The starting design is a 94-residue minibinder that lays a β-sheet, a helix and nearby loops against its target, a cytoplasmic protein from Streptomyces.

Target sequence: MQTFLPDPDFRRSALLLDRRRLGKQRVEALQVLRGLTVPGYGWRRHPAVRMWSGYEEALVRYGLEVCRVWREQGHQDSCAASLVAGYAAGRPGAAVRDQSALAAAGELPPWLGDEAFHRSHRSALVRKDRETYADVFPGVPDDLPYVWPSSDREGAAA

Starting binder: GKKVKITIDLKKHGFKKLPDGTYEKVLSDGTKAYASIELDPELKEYGDSGIYVSFWYELPDGTSDVPDVDYDDDNPYIFTVEIDEDIAKLVLSV

In silico complex, binder last:
Amino acid sequence: MQTFLPDPDFRRSALLLDRRRLGKQRVEALQVLRGLTVPGYGWRRHPAVRMWSGYEEALVRYGLEVCRVWREQGHQDSCAASLVAGYAAGRPGAAVRDQSALAAAGELPPWLGDEAFHRSHRSALVRKDRETYADVFPGVPDDLPYVWPSSDREGAAA
Amino acid sequence: GKKVKITIDLKKHGFKKLPDGTYEKVLSDGTKAYASIELDPELKEYGDSGIYVSFWYELPDGTSDVPDVDYDDDNPYIFTVEIDEDIAKLVLSV
Repeated sequence: MQTFLPDPDFRRSALLLDRRRLGKQRVEALQVLRGLTVPGYGWRRHPAVRMWSGYEEALVRYGLEVCRVWREQGHQDSCAASLVAGYAAGRPGAAVRDQSALAAAGELPPWLGDEAFHRSHRSALVRKDRETYADVFPGVPDDLPYVWPSSDREGAAA
Repeated sequence: GKKVKITIDLKKHGFKKLPDGTYEKVLSDGTKAYASIELDPELKEYGDSGIYVSFWYELPDGTSDVPDVDYDDDNPYIFTVEIDEDIAKLVLSV
């Protein structure tokens, strides 16, 4: 379970993923949203869910960019509709803003843009598939542990 | 620390199912180990089994480790991870 972010820009991160990671990332974004929003979903304690706590709109935008890149590569996708529906379930009529609008509104997670965090994700991609990622991320070691940041909104009422 | 490959059996190794469906084992050093087995029928439509196994642990200082999990859909309660040797000994301890 991970939301891969080799780059702080959601669309750039999606474009950097190989086909296998990109396809699965759609599903994992939806699992993170369900961990944040669905009572009794078993992933609520997972670090990948908790780091997005209070940033559900930003998470949905991340997932929508992943789904968009997947469709641009010629694949079918139903995760985008599920992400929007899951977000809208307590927020009728809510739009999901793009990443620049979220940045301007102060609605991006504070860990987004932390180099140690993003570099740990590049390292993980090189570790998973060196042949694909070594040239994409030159000079990135394959042995950095993941950085699991905290959310400043964890435990806050929505 | 040295990482070692271990096979975890949730029942044999003393994990307890919490009310939210997450499996927990509190280790003797205060580390909390977690596993989740999620069946999500919607995920089957994406060319997946719809069975997901995750394992992670939280150290007393609040840091976490989330290894890759190797599991078989036929028996998702038994799976393999590669983790720190000291944590591995505590996870396997009955």

Every structure and every verdict on binding here is computed, not measured.

The binder's sheet covers target Trp43, Arg45, His46 and Pro47, while its helix reaches target Val27 and Ser78. Around these contacts, binder carboxylates pair with target arginines and lysines. Each design makes substitutions in the best binder so far, the incumbent, and is compared with it.

We begin with p.Val66Asp, replacing a loop valine that rests against target His46, Pro47 and Trp148. In the prediction, this design underperforms the incumbent. No reliable pose emerges, but a carboxylate probably gains too little among these rings to repay shedding its water.

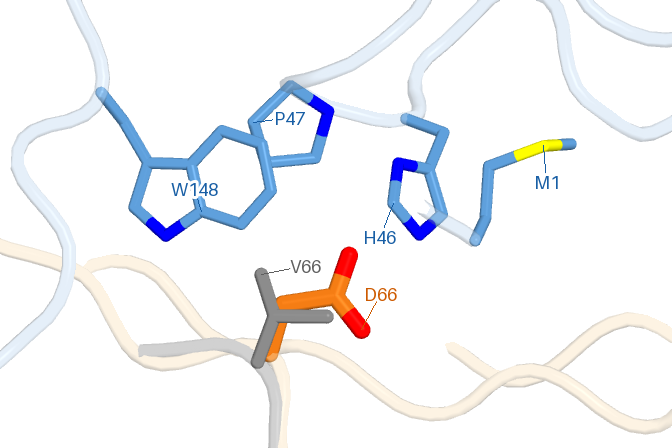
p.Val66Asp, overlaid on the earlier pose, with the old side chain gray, the new one orange, and target His46, Pro47 and Trp148 blue. Throughout, dashed lines are the polar contacts of just the one model drawn; only those that persist from model to model count as bonds in the text.

In p.Thr22Ser + p.Val66His, the same valine changes along with a strand threonine that hydrogen-bonds to the backbone of target Gly42. Modelled binding drops sharply. The binder's placement is uncertain; polar histidine may suit the valine's niche poorly, though either substitution could be responsible.

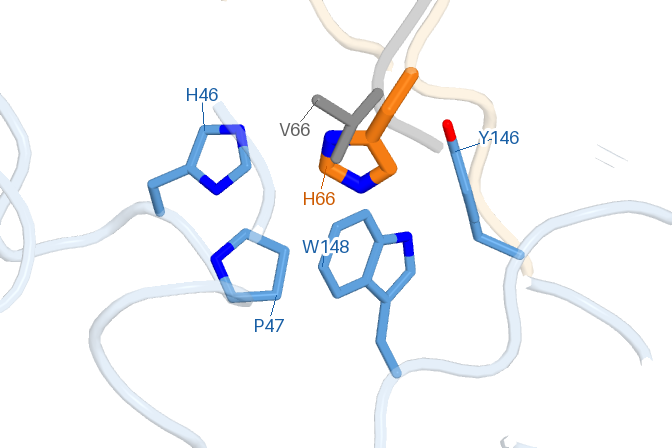
p.Val66His beside target His46, Pro47, Tyr146 and Trp148.

Next, p.Tyr52Leu + p.Val66Met alters that valine and a strand tyrosine lying against target Trp43. According to the prediction, the pair makes the binder worse at holding the target. There is no dependable structure to inspect, but both replacements are nonpolar, suggesting that hydrophobicity alone is not enough.

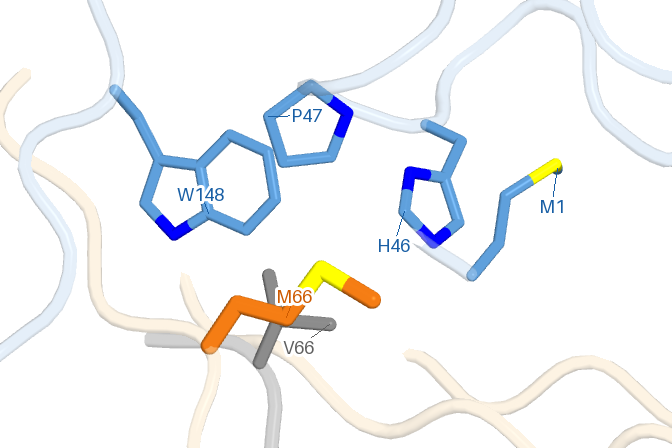
p.Val66Met near target His46, Pro47 and Trp148.

With p.Glu45Ser + p.Val66Thr, the valine changes alongside a helix glutamate that hydrogen-bonds to target Ser78. The combination is expected to impair binding, and its pose is unresolved. Threonine keeps valine's branching but adds polarity, while serine gives up charge and reach; either might matter.

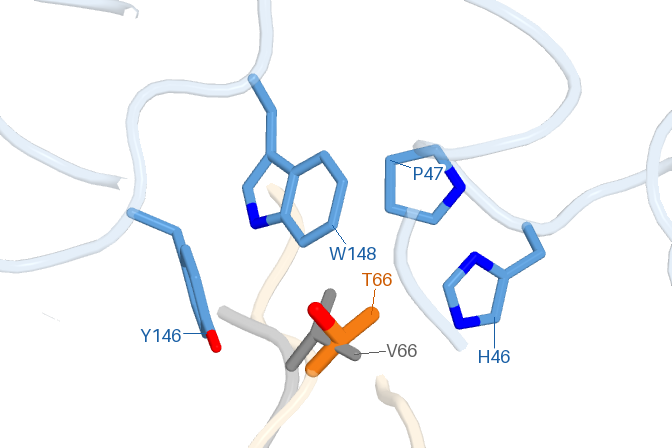
p.Val66Thr with target His46, Pro47, Tyr146 and Trp148.

The design p.Tyr52Leu + p.Ser64Asp changes the tyrosine on target Trp43 and a strand serine that grazes target Pro47 and Trp148. Afterwards, the binder is predicted to bind more weakly. Its contacts are unclear. Both designs with Leu52 fall short, which hints that the tyrosine matters, although neither isolates it.

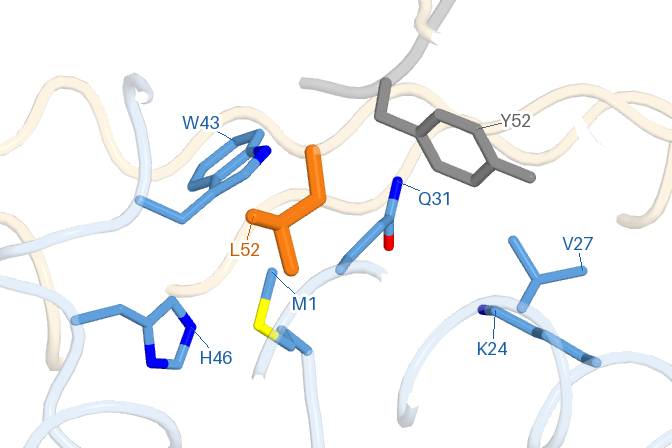
p.Tyr52Leu among target residues including Lys24, Gln31 and Trp43.

On the helix, p.Glu42Ile + p.Leu43Met replaces a glutamate that pairs with target Arg34 and hydrogen-bonds to target Ser82, plus a leucine touching target Val27. Think of this as a large downgrade to predicted binding. No trustworthy pose results. Isoleucine cannot make the glutamate's polar contacts, a plausible cost, but methionine may contribute.

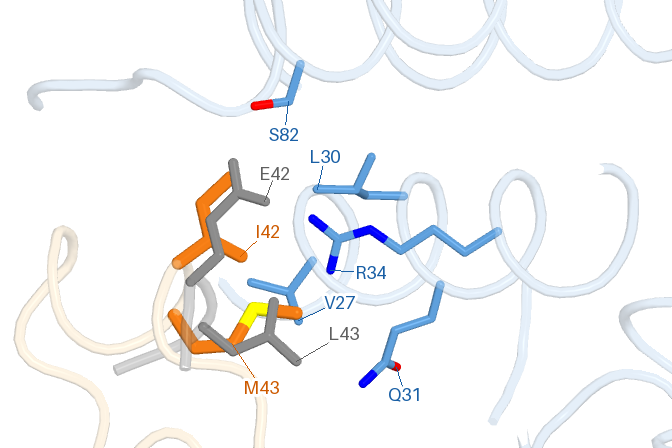
p.Glu42Ile + p.Leu43Met near target Val27, Arg34 and Ser82.

In p.Ser54Tyr + p.Asp68Trp, the outgoing strand serine touches target Trp43 and hydrogen-bonds to target His46, and the loop aspartate pairs with target Lys128. The design's computed standing is far below the incumbent's. It cannot be placed reliably; crowding by two large rings, or loss of the polar contacts, could explain the result.

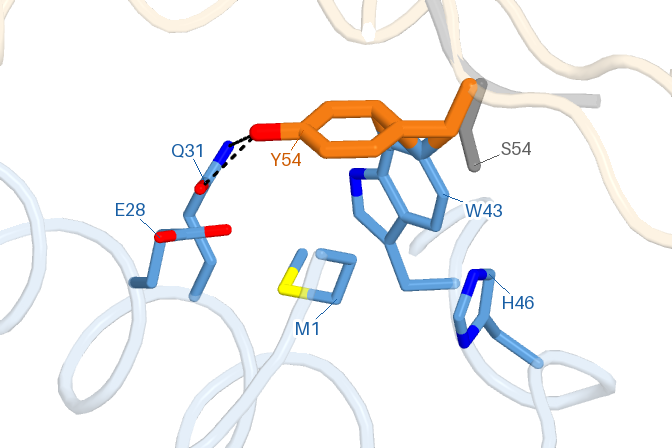
p.Ser54Tyr near target Gln31, Trp43 and His46.

Now consider p.Leu18Phe, at a strand leucine that only brushes target Arg45. Binding drops, per the model. The pose is uncertain, and so faint an original contact does not explain the loss.

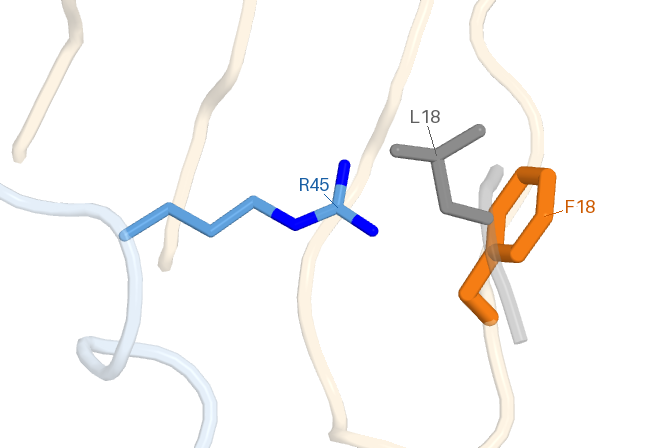
p.Leu18Phe beside target Arg45.

The substitution p.Asp48Asn changes a loop aspartate salt-bridged to target Lys24. The prediction makes this binder worse at holding the target. No clear pose is available, but asparagine is nearly the same size, so the missing charge is the likely cause.

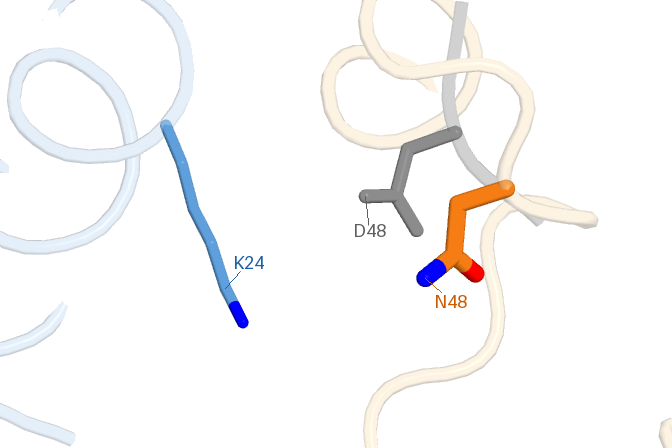
p.Asp48Asn beside target Lys24.

The substitution p.Asp40Gln changes another loop aspartate, salt-bridged to target Arg34. It is expected to improve binding greatly, and this design becomes the incumbent. Gln40 lies against target Gln31 and hydrogen-bonds to target Arg34 and Tyr41. Binder Glu42 also gains contact with target Val27, and binder Tyr52 with target Gln31. The longer, neutral side chain may let this whole region seat more closely.

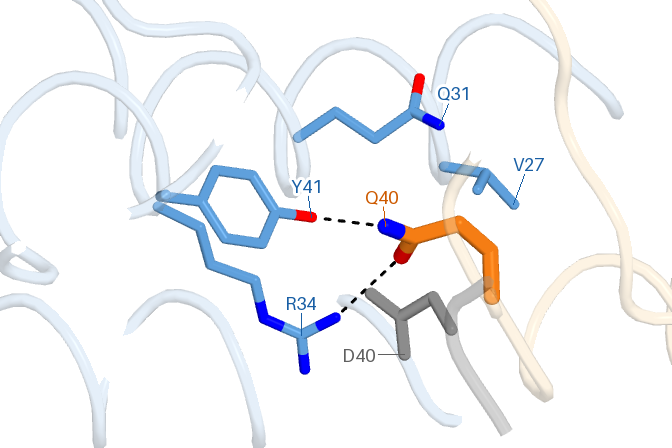
p.Asp40Gln with target Val27, Gln31, Arg34 and Tyr41.

With Gln40 carried forward, p.Glu45Tyr + p.Glu58Phe replaces two glutamates. The first now pairs with target Arg26 and hydrogen-bonds to target Ser78, close to the like charge of target Asp77; the second, on a strand, pairs with target Arg50. Following the change, predicted binding is much weaker. Tyr45 finds no stable partner, Phe58 leans on target Arg45 and Pro47, and binder Thr22 loses its hydrogen bond. The new packing apparently cannot replace the polar contacts.

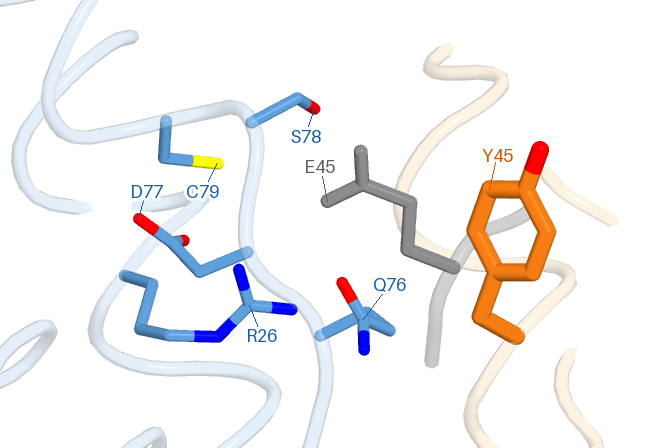
p.Glu45Tyr near target Arg26, Asp77 and Ser78.

In p.Leu43Glu + p.Glu45Asp, the leucine on target Val27 changes with the glutamate that reaches target Arg26 and Ser78. Read this as a large downgrade to modelled binding. The pose is unresolved. A charge facing valine seems unfavorable, and aspartate may be too short for its partners, but the effects cannot be separated.

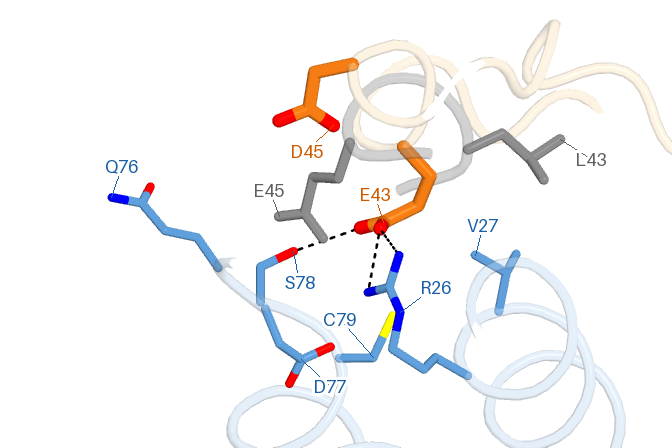
p.Leu43Glu + p.Glu45Asp near target Arg26, Val27 and Ser78.

Next is p.Tyr52His, whose tyrosine now contacts target Lys24, Gln31 and Trp43 and hydrogen-bonds to target Glu28. In the prediction, it underperforms the incumbent by a wide margin. No firm pose emerges, but this time the position is tested alone. Histidine's smaller, more polar ring probably cannot match tyrosine's packing and reach.

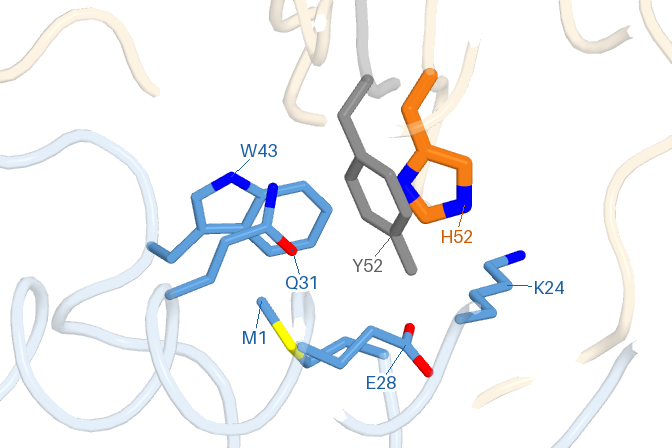
p.Tyr52His among target Lys24, Glu28, Gln31 and Trp43.

The design p.Gln40Leu + p.Leu43Tyr replaces the glutamine bonded to target Arg34 and Tyr41, and the leucine on target Val27. Modelled binding rises, and both substitutions join the incumbent. Both new side chains rest on target Val27 and Gln31, while Tyr43 also touches target Lys24. Binder Tyr43 and Glu38 each gain a hydrogen bond to target Gln31. Fuller coverage of this target helix may outweigh the glutamine's lost bonds, though the credit belongs to the pair.

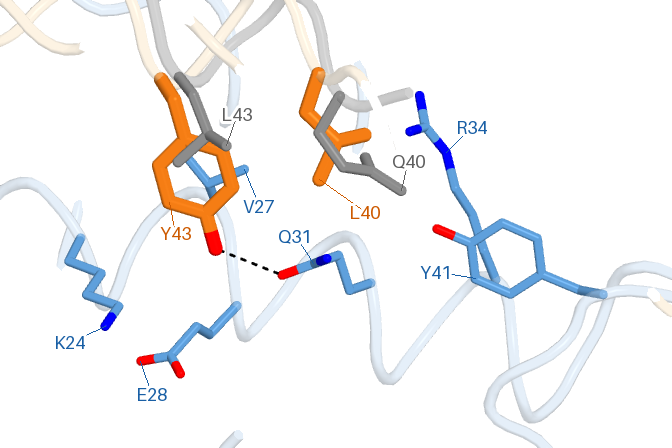
p.Gln40Leu + p.Leu43Tyr with target Lys24, Val27, Gln31 and Arg34.

In p.Glu42Leu, the outgoing helix glutamate touches target Val27, Leu30 and Cys79 and pairs with target Arg34. According to the prediction, the binder holds the target less well. Leucine keeps only the contacts with target Val27 and Cys79, and binder Glu45 loses packing against target Asp77 and Ser78. Glutamate's length and charged tip may both help here.

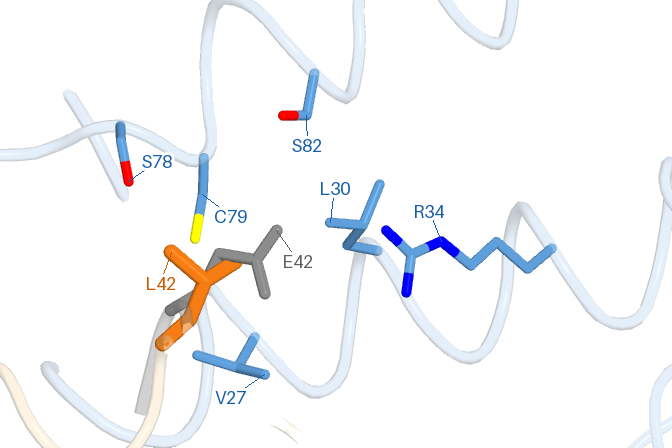
p.Glu42Leu near target Val27, Leu30, Arg34 and Cys79.

On the sheet, p.Glu38Leu replaces a glutamate that hydrogen-bonds to target Gln31, Tyr41 and Trp43. It is expected to impair binding severely. Leucine touches both aromatic residues but makes none of those bonds. Binder Tyr43 also loses its bond to target Gln31, and binder Leu40 its contact with target Val27, suggesting that the glutamate organizes its neighbors.

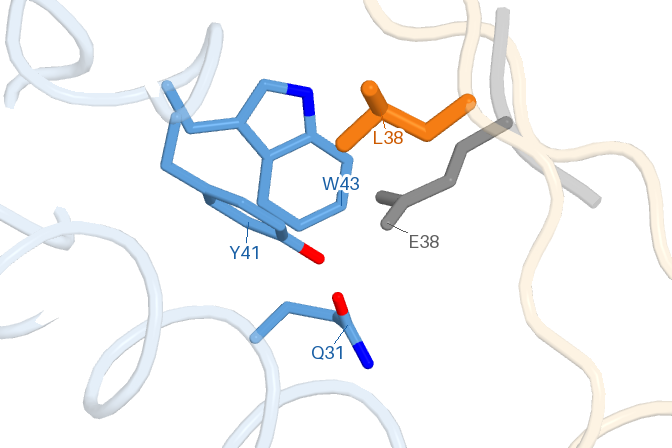
p.Glu38Leu with target Gln31, Tyr41 and Trp43.

On the helix, p.Tyr46Ser replaces a tyrosine lying against target Gly23, Lys24 and Trp70. Following this substitution, the binder is predicted to bind more strongly and becomes the incumbent. Serine still touches target Gly23 and Trp70, and binder Asp48 regains the salt bridge to target Lys24 that it had at the start. Removing the ring may give that pair room to meet.

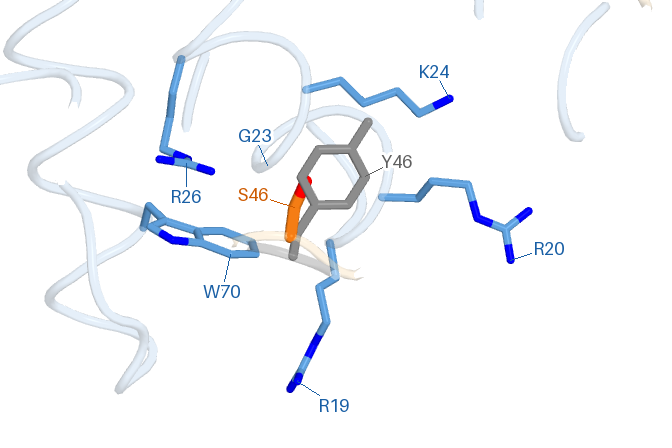
p.Tyr46Ser near target Gly23, Lys24 and Trp70.

The best design overall is p.Asp40Leu + p.Leu43Tyr + p.Tyr46Ser relative to the start, with far better predicted binding and a confidently modelled interface.

Final binder: GKKVKITIDLKKHGFKKLPDGTYEKVLSDGTKAYASIELLPEYKESGDSGIYVSFWYELPDGTSDVPDVDYDDDNPYIFTVEIDEDIAKLVLSV

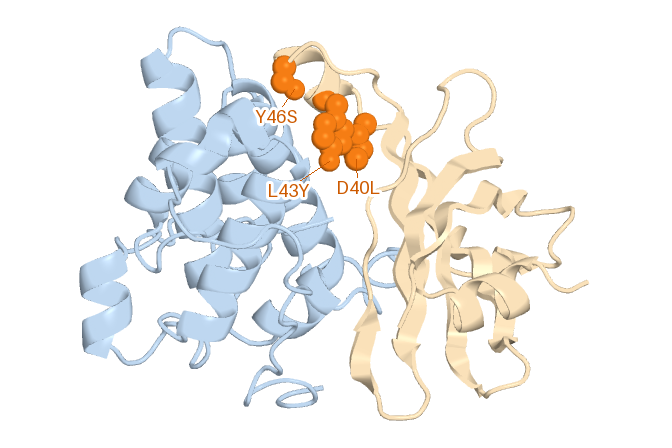
The final complex, with the target pale blue, the binder pale orange, and side chains that differ from the start as orange spheres.

Against this target, the predictions favor covering target Val27 and Gln31 with uncharged side chains: glutamine rather than aspartate at binder position 40 or, better, Leu40 together with Tyr43. Beside them, they favor binder Glu38 for its hydrogen bonds and Tyr52 for its ring and hydroxyl. A small serine is preferred at binder position 46, with carboxylates at 42 and 48. On evidence from paired substitutions only, binder Glu45, Glu58 and Asp68 also look worth keeping opposite target Arg26, Arg50 and Lys128.

The predictions disfavor a negative charge in place of binder Val66, which sits against target Pro47 and Trp148, and they give little support to adding bulk for its own sake. Above all, they discourage trading away the hydrogen bonds of binder Glu38 for packing alone, or shrinking Tyr52.